# Side-chain swaps in a minibinder against a Paenibacillus alvei transglycosylase

The target is a transglycosylase from Paenibacillus alvei, possibly just one domain of it.

Target sequence: MNCTCNQCKHEFDIDVQSRVLFDDVEEMYFTCPKCSEHYRVTVSNTDIRKKIKQIQKATADGNVNRMKKLKKQVNKMVEDLKEEVKNHG

Starting minibinder: NNEEEEEEEESREILRELLSEFLSAISKGKISAVELVEQIEPILSNYMETGLTFSELIKLLREVDGYDDRTYEEAEELLEIVFERNGENAFNQ

Computed backbone of the complex, before any changes:
Amino acid sequence: MNCTCNQCKHEFDIDVQSRVLFDDVEEMYFTCPKCSEHYRVTVSNTDIRKKIKQIQKATADGNVNRMKKLKKQVNKMVEDLKEEVKNHG
Amino acid sequence: NNEEEEEEEESREILRELLSEFLSAISKGKISAVELVEQIEPILSNYMETGLTFSELIKLLREVDGYDDRTYEEAEELLEIVFERNGENAFNQ
Repeated sequence: MNCTCNQCKHEFDIDVQSRVLFDDVEEMYFTCPKCSEHYRVTVSNTDIRKKIKQIQKATADGNVNRMKKLKKQVNKMVEDLKEEVKNHG
Repeated sequence: NNEEEEEEEESREILRELLSEFLSAISKGKISAVELVEQIEPILSNYMETGLTFSELIKLLREVDGYDDRTYEEAEELLEIVFERNGENAFNQ
């Protein structure tokens, strides 16, 4: 997937990576290879990652109601985590 | 119940519009990094509010007419990377 860097206008293929921000919190991101401008895609923590695995299992098991419930829970957890990351001093 | 069904249906309609915008941006071949991130985030958020599986999300993407195979394939590949990377992170490291 190709995009244009907003900072330096270099065109590049994105290479999505992950890093630890603090504690058990990780971000999924990519950078411009020319100017190193940073672009965050999403964040997660251990509990979120475990529930995503549970969503995958519920889907594979055909348990639609459990899959739906877990997806809504993860969505809420991600929104809460985004606020936590914003406020992290 | 009716409120949950209406909310899920609203999220599905929003998702359809977001996927259409995403495909349009990809087909033009000049999406900025900020535009890309700004489009991915609400797609993921709205998808999580639906009862759709990932396979069903991809079917919904392909129901948006007007693009060549390459545009659909690029959109699918990116969504798969973002979702599969999250799934891989759910396995203990």

Nothing here was measured: every structure and every change in binding is a model's prediction.

## I31F+L36A+Y47M+E49D

Predicted affinity after I31F+L36A+Y47M+E49D stands far below that of the incumbent, the best design so far, which is here the starting binder. In a binder loop, F31 adds contact with the target's M1. In the binder's helix 2, however, A36 gives up leucine's packing against target M1, I14 and F30, M47 only grazes target K71, and D49 lacks glutamate's hydrogen bond to target N75. Thinner contact plausibly explains the drop, though no single swap can be blamed.

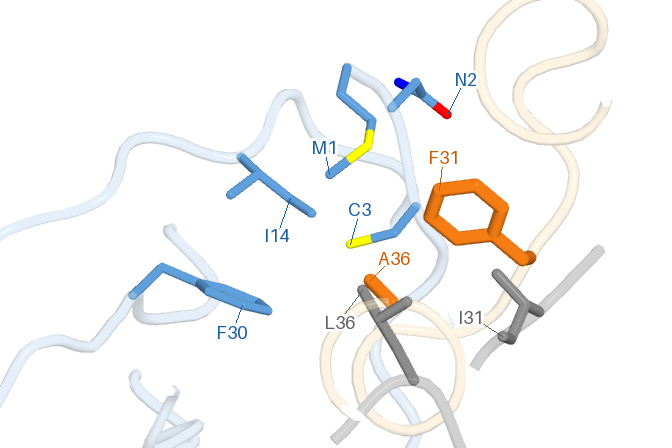
I31F and L36A near target M1, C3, I14 and F30, with old side chains in gray, new ones in orange and target residues in blue. Dashes in these pictures mark polar contacts in a single prediction; some don't hold up in repeat predictions, and the text doesn't count them.

## Y47L

The way I read the prediction, Y47L is a loss for binding. Tyrosine packs against target K71 and shares a backbone hydrogen bond with it, whereas leucine makes no lasting contact. The binder's S45 and M48 also let go of target N75. A flat ring probably suits the long hydrocarbon stem of a lysine better than a branched side chain does.

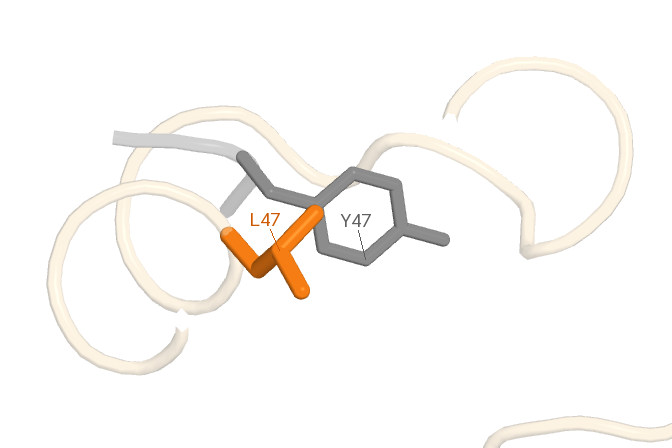
Y47L, with the old binder laid onto the new pose and no target residue near enough to draw.

## Y47F

If you make Y47F in this binder, predicted binding stays about where it is. Phenylalanine keeps both interactions with target K71, suggesting that the ring matters and the hydroxyl is dispensable. A tie does not displace the incumbent, so Y47 stays.

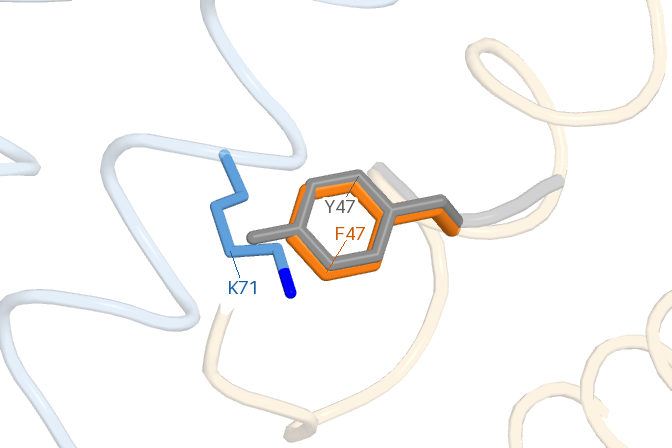
Y47F beside target K71.

## S32Y+E41A+Y47E+E49K

When S32Y+E41A+Y47E+E49K is introduced into the incumbent, modelled binding is greatly weakened. Y32 trades a hydrogen bond to target N6 for packing on T4 and N6. A41 loses the salt bridge to target K82, and K49 scarcely reaches target N75. E47 forms a salt bridge with target K71 in place of the ring's contacts, but this does not rescue the combination.

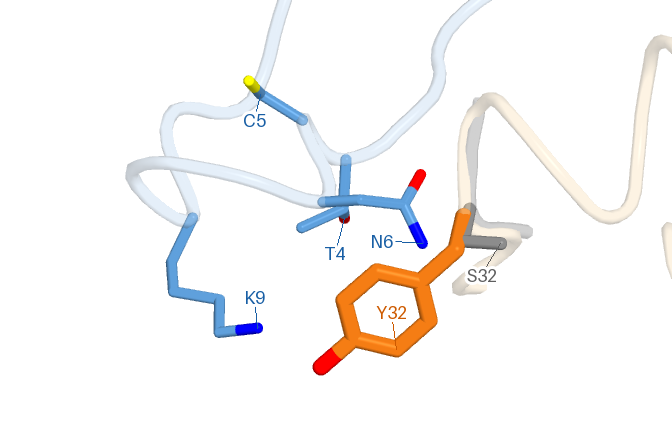
S32Y near target T4, C5, N6 and K9.

## E41N

In silico, E41N should raise affinity for the target. The binder's E41, in helix 2, pairs with target K82 but also lies near the like-charged target E79. Neutral asparagine instead hydrogen-bonds to the backbone of target V41, in a strand. Shedding a repulsion while gaining this bond likely outweighs the lost salt bridge. Elsewhere, binder E4 pairs with target K72 and binder A90 bonds to target E26. This design becomes the incumbent.

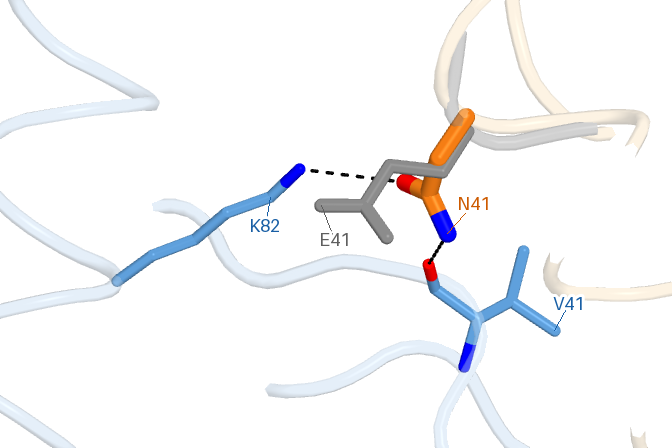
E41N with target V41 and K82.

## E49T

In the E49T variant, the binder's predicted hold on the target is weaker. Threonine seems too short to keep glutamate's hydrogen bond to target N75. The binder's S45 loses its backbone bond to that residue too, and the new E4 and A90 contacts disappear. E49 stays.

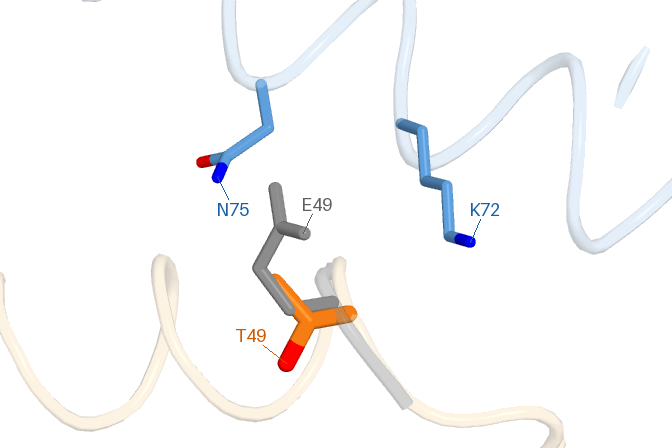
E49T near target K72 and N75.

## L36R

Computed affinity after L36R stands below that of the incumbent. Leucine lies against the target's hydrophobic M1 and I14. Arginine keeps I14 and bonds to the backbone of target N2, but leaves M1, while the binder's L78 and V82 lose their packing on target I14 and V41. A long, charged side chain may unsettle this nonpolar patch.

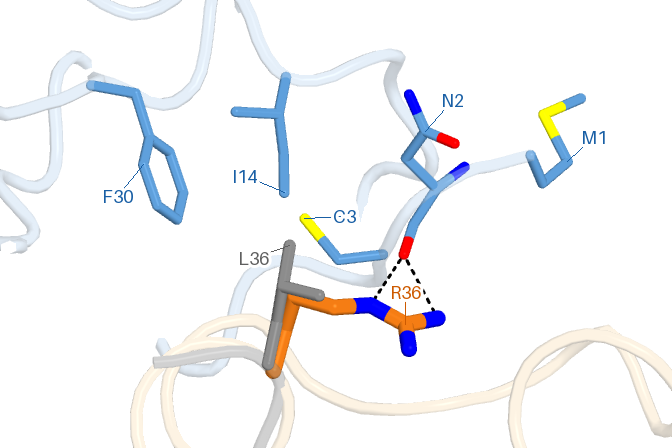
L36R among target M1, N2, C3, I14 and F30.

## V34Q

As I see it, V34Q is a predicted non-event for binding. Near the start of helix 2, glutamine loses valine's packing on target N6 and Y39 but keeps the backbone hydrogen bond to N6. The main chain appears to matter more here than the side chain. V34 is retained.

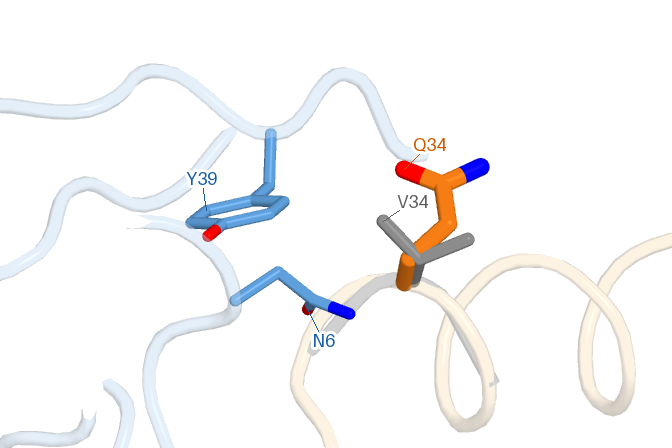
V34Q beside target N6 and Y39.

## A33T

Make A33T in this binder and predicted binding goes down sharply. Alanine, at the start of helix 2, packs against target F30 and Y39 while its backbone bonds to target T4 and N6. With threonine, the model finds no reliable way to seat the binder. A polar side chain branching right beside the backbone may fit this snug site badly, though that cannot be checked without a trustworthy pose.

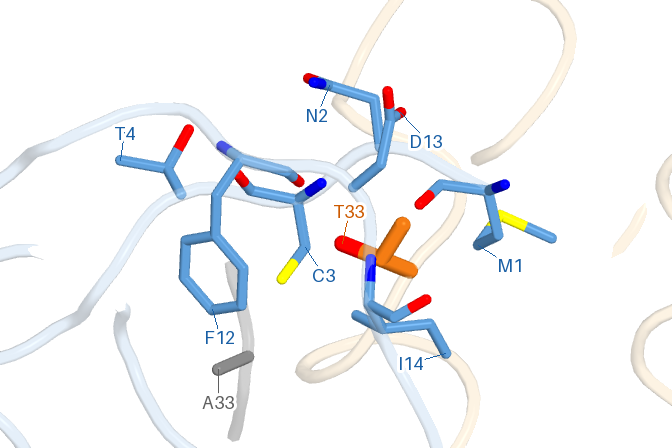
A33T laid onto the earlier design's pose, near target C3, T4, F12 and I14.

## S32Y+A33L+L52V+R85W

When S32Y+A33L+L52V+R85W enters the incumbent, binding is predicted to weaken. L33 keeps alanine's contacts and adds target C3 and F12, so the site can hold a larger residue. Y32 again exchanges a hydrogen bond for packing, and V52 keeps the backbone bond to target K71. In helix 4, where arginine barely meets target M28, W85 spreads over target S18, E26 to M28 and T42 to S44.

Against these gains, the binder's L36 and L78 both leave target I14. The culprit is not isolated, but more contact evidently need not mean a better design.

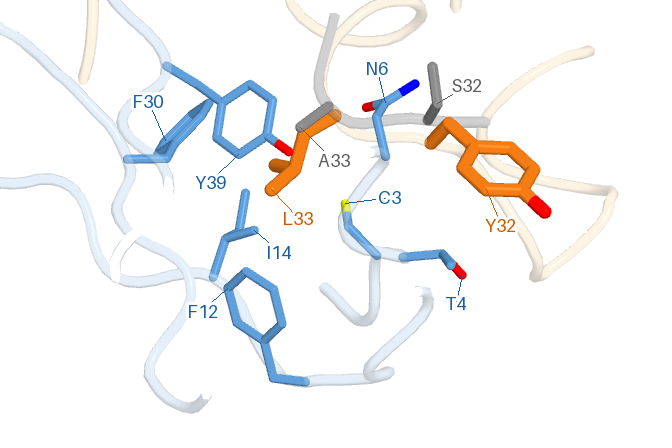
A33L and S32Y with target C3, T4, N6, F12, F30 and Y39.

## I31V

In silico, I31V should make little difference to affinity. Valine is one carbon smaller, yet it still packs on target C3 and keeps the main-chain hydrogen bond to target T4. The incumbent keeps I31.

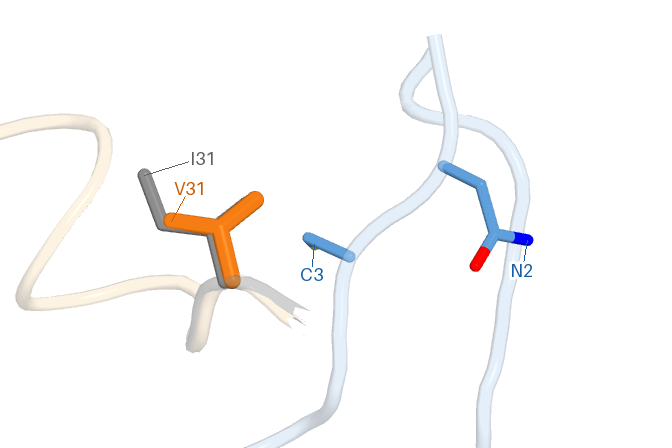
I31V beside target N2 and C3.

## M48L

In the M48L variant, the modelled hold on the target is essentially unchanged. Leucine covers the same helical surface as methionine, formed by target K71, V74 and N75. Either hydrophobic side chain seems adequate, and M48 remains.

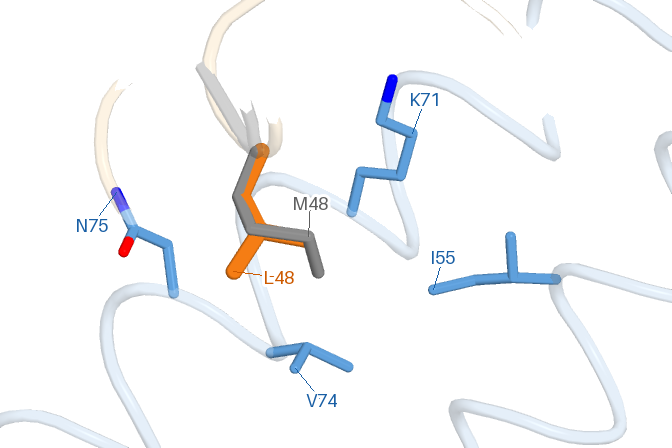
M48L with target I55, K71, V74 and N75.

## G29P

Predicted affinity after G29P stands about level with that of the incumbent. Both residues merely brush target N2, and this binder loop apparently tolerates proline's rigidity. Binder E4 loses its salt bridge to target K72 at no evident cost. G29 stays.

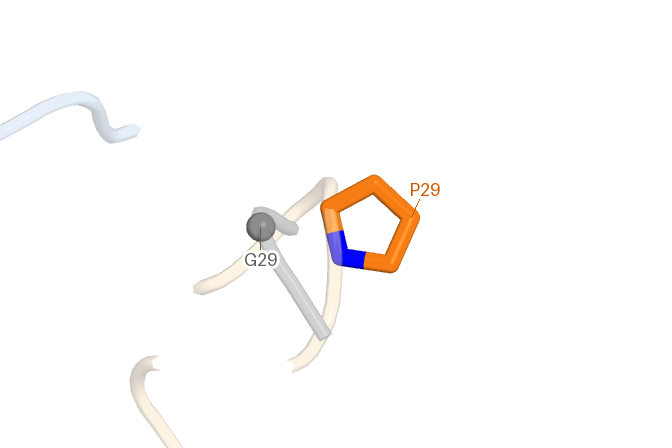
G29P, with no target residue close enough to show.

## N86Q

My reading is that N86Q is a non-event for computed binding. In helix 4, asparagine packs against target M28 and I52, while glutamine keeps only I52. Neither amide hydrogen-bonds to these nonpolar neighbours, which may be why the exchange matters little. It is not carried forward.

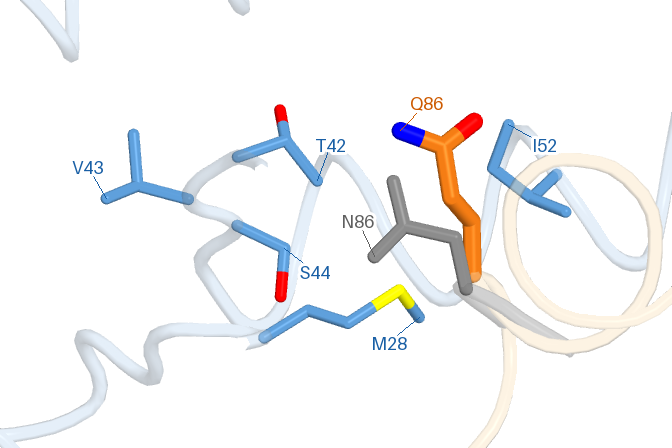
N86Q near target M28, T42, V43, S44 and I52.

## E8Y

If you make E8Y, binding is expected to go down. From the binder's helix 1, glutamate forms salt bridges with target K68 and K72. Tyrosine finds no stable partner, and the nearby binder E4 also loses K72. These lysines appear to favor a negative charge opposite them.

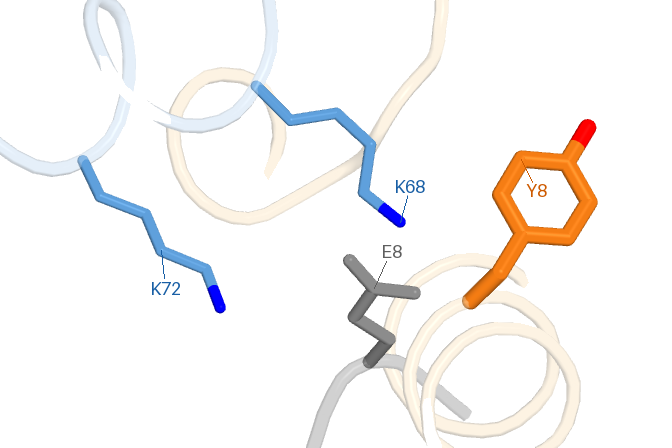
E8Y near target K68 and K72.

## Y47L with N41 in place

When Y47L is introduced into the present incumbent, predicted binding is greatly weakened. Leucine hardly touches target K71, and the binder's S45 again loses its backbone bond to target N75. Seeing a loss in both backgrounds strengthens the case for a ring here.

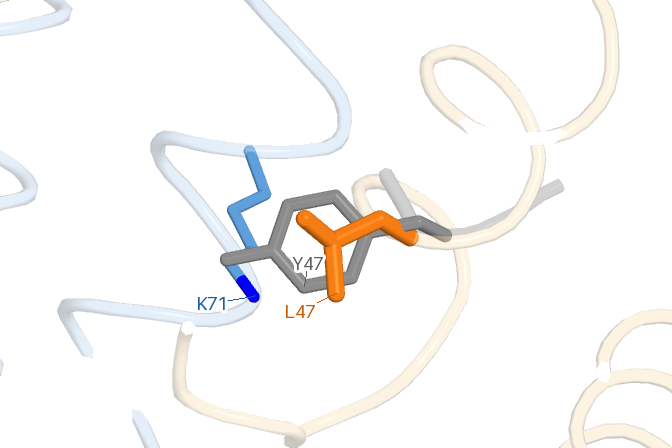
Y47L beside target K71.

## L36T+E49M+G51S+N86L

In silico, L36T+E49M+G51S+N86L should raise affinity. T36 preserves leucine's packing on target M1 and I14. M49 gives up the hydrogen bond to target N75 and packs on target K72, so that bond is not indispensable. Loop residue S51, like glycine, only skims the target helix. L86 meets target M28 and I52 as asparagine does, but with better-matched nonpolar chemistry.

Elsewhere, binder F22 gains target M1, and binder K30 forms a salt bridge with target E11. No swap can claim the credit alone, and all four pass into the new incumbent.

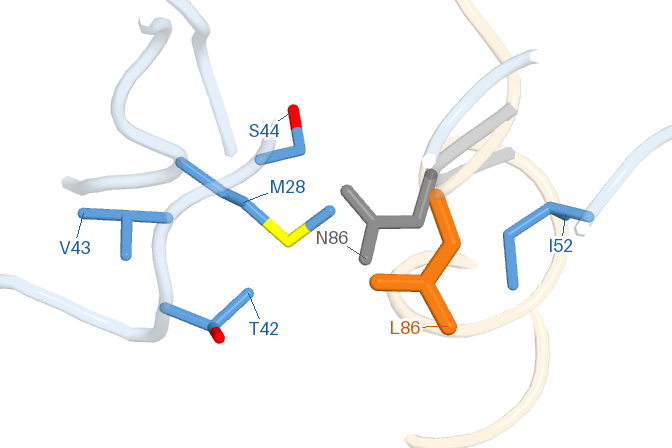
N86L near target M28, T42, V43, S44 and I52.

## R85M

In the R85M variant, the binder's predicted hold is about the same. Arginine, which now bonds to the backbone of target V16, gives way to methionine packing on target V16 and Q17. Binder E88 also gains a salt bridge to target K53. Gains and losses seem to cancel, and R85 stays.

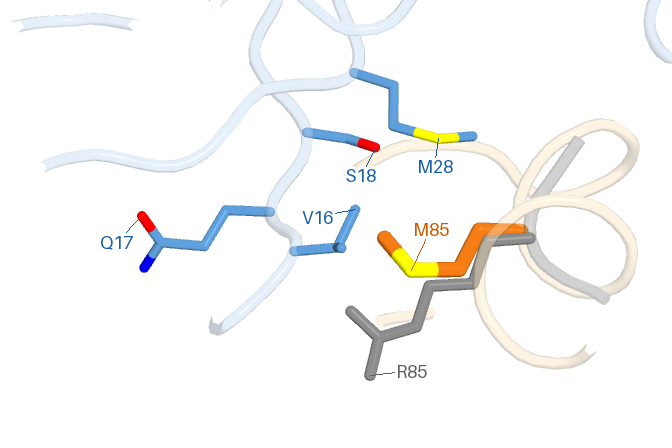
R85M with target V16, Q17, S18 and M28.

## E4Q+K30L+I31N+M48Q

Modelled affinity after E4Q+K30L+I31N+M48Q stands far below that of the incumbent, and no dependable pose emerges. Q4 removes a charge near target K68 and K72, and L30 cannot form a salt bridge with target E11. N31 and Q48 put polar amides where hydrophobic residues pack on target M1 and C3, and on K71 and N75, respectively. Any of these could contribute.

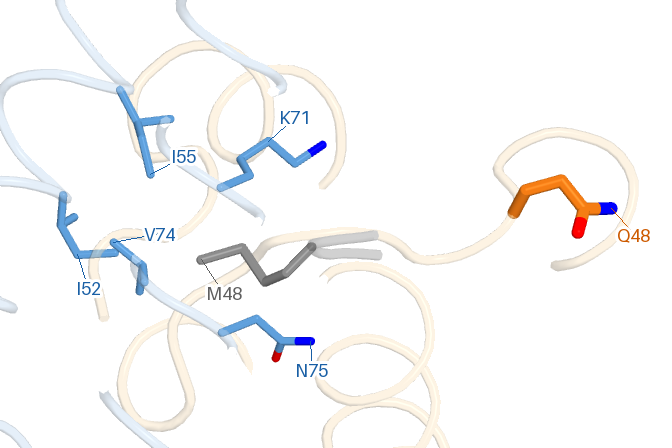
M48Q laid onto the earlier design's pose, near target I52, I55, K71, V74 and N75.

## The best design

The best design carries L36T+E41N+E49M+G51S+N86L. It is predicted to bind better than the starting binder, with a confidently modelled interface.

Final sequence: NNEEEEEEEESREILRELLSEFLSAISKGKISAVETVEQINPILSNYMMTSLTFSELIKLLREVDGYDDRTYEEAEELLEIVFERLGENAFNQ

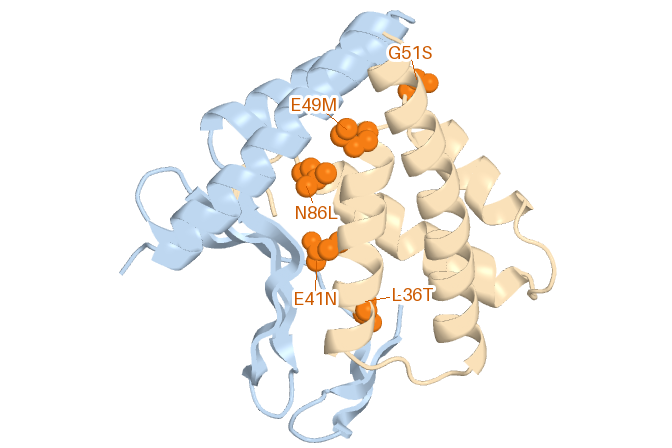
The whole final complex, with the target pale blue, the binder pale orange and side chains that differ from the start as orange spheres.

## What this target wants

Around target T4 and N6, the predictions favor preserving the backbone bonds from binder positions 31, 33 and 34, with isoleucine or valine at 31 and alanine at 33. Leucine or, in the winning combination, threonine at binder position 36 covers target M1 and I14. At binder position 41, asparagine is preferred to glutamate.

Along the target helix bearing K68, K71, K72 and N75, they favor a binder with an aromatic ring at 47, methionine or leucine at 48, and glutamate at 8. Binder M49 and L86 belong to the best design, though neither is tested alone. Binder positions 29, 34 and 85 offer some freedom of side chain.

The predictions argue against threonine at binder positions 33 and 49, arginine at 36, tyrosine at 8, and losing the ring at 47.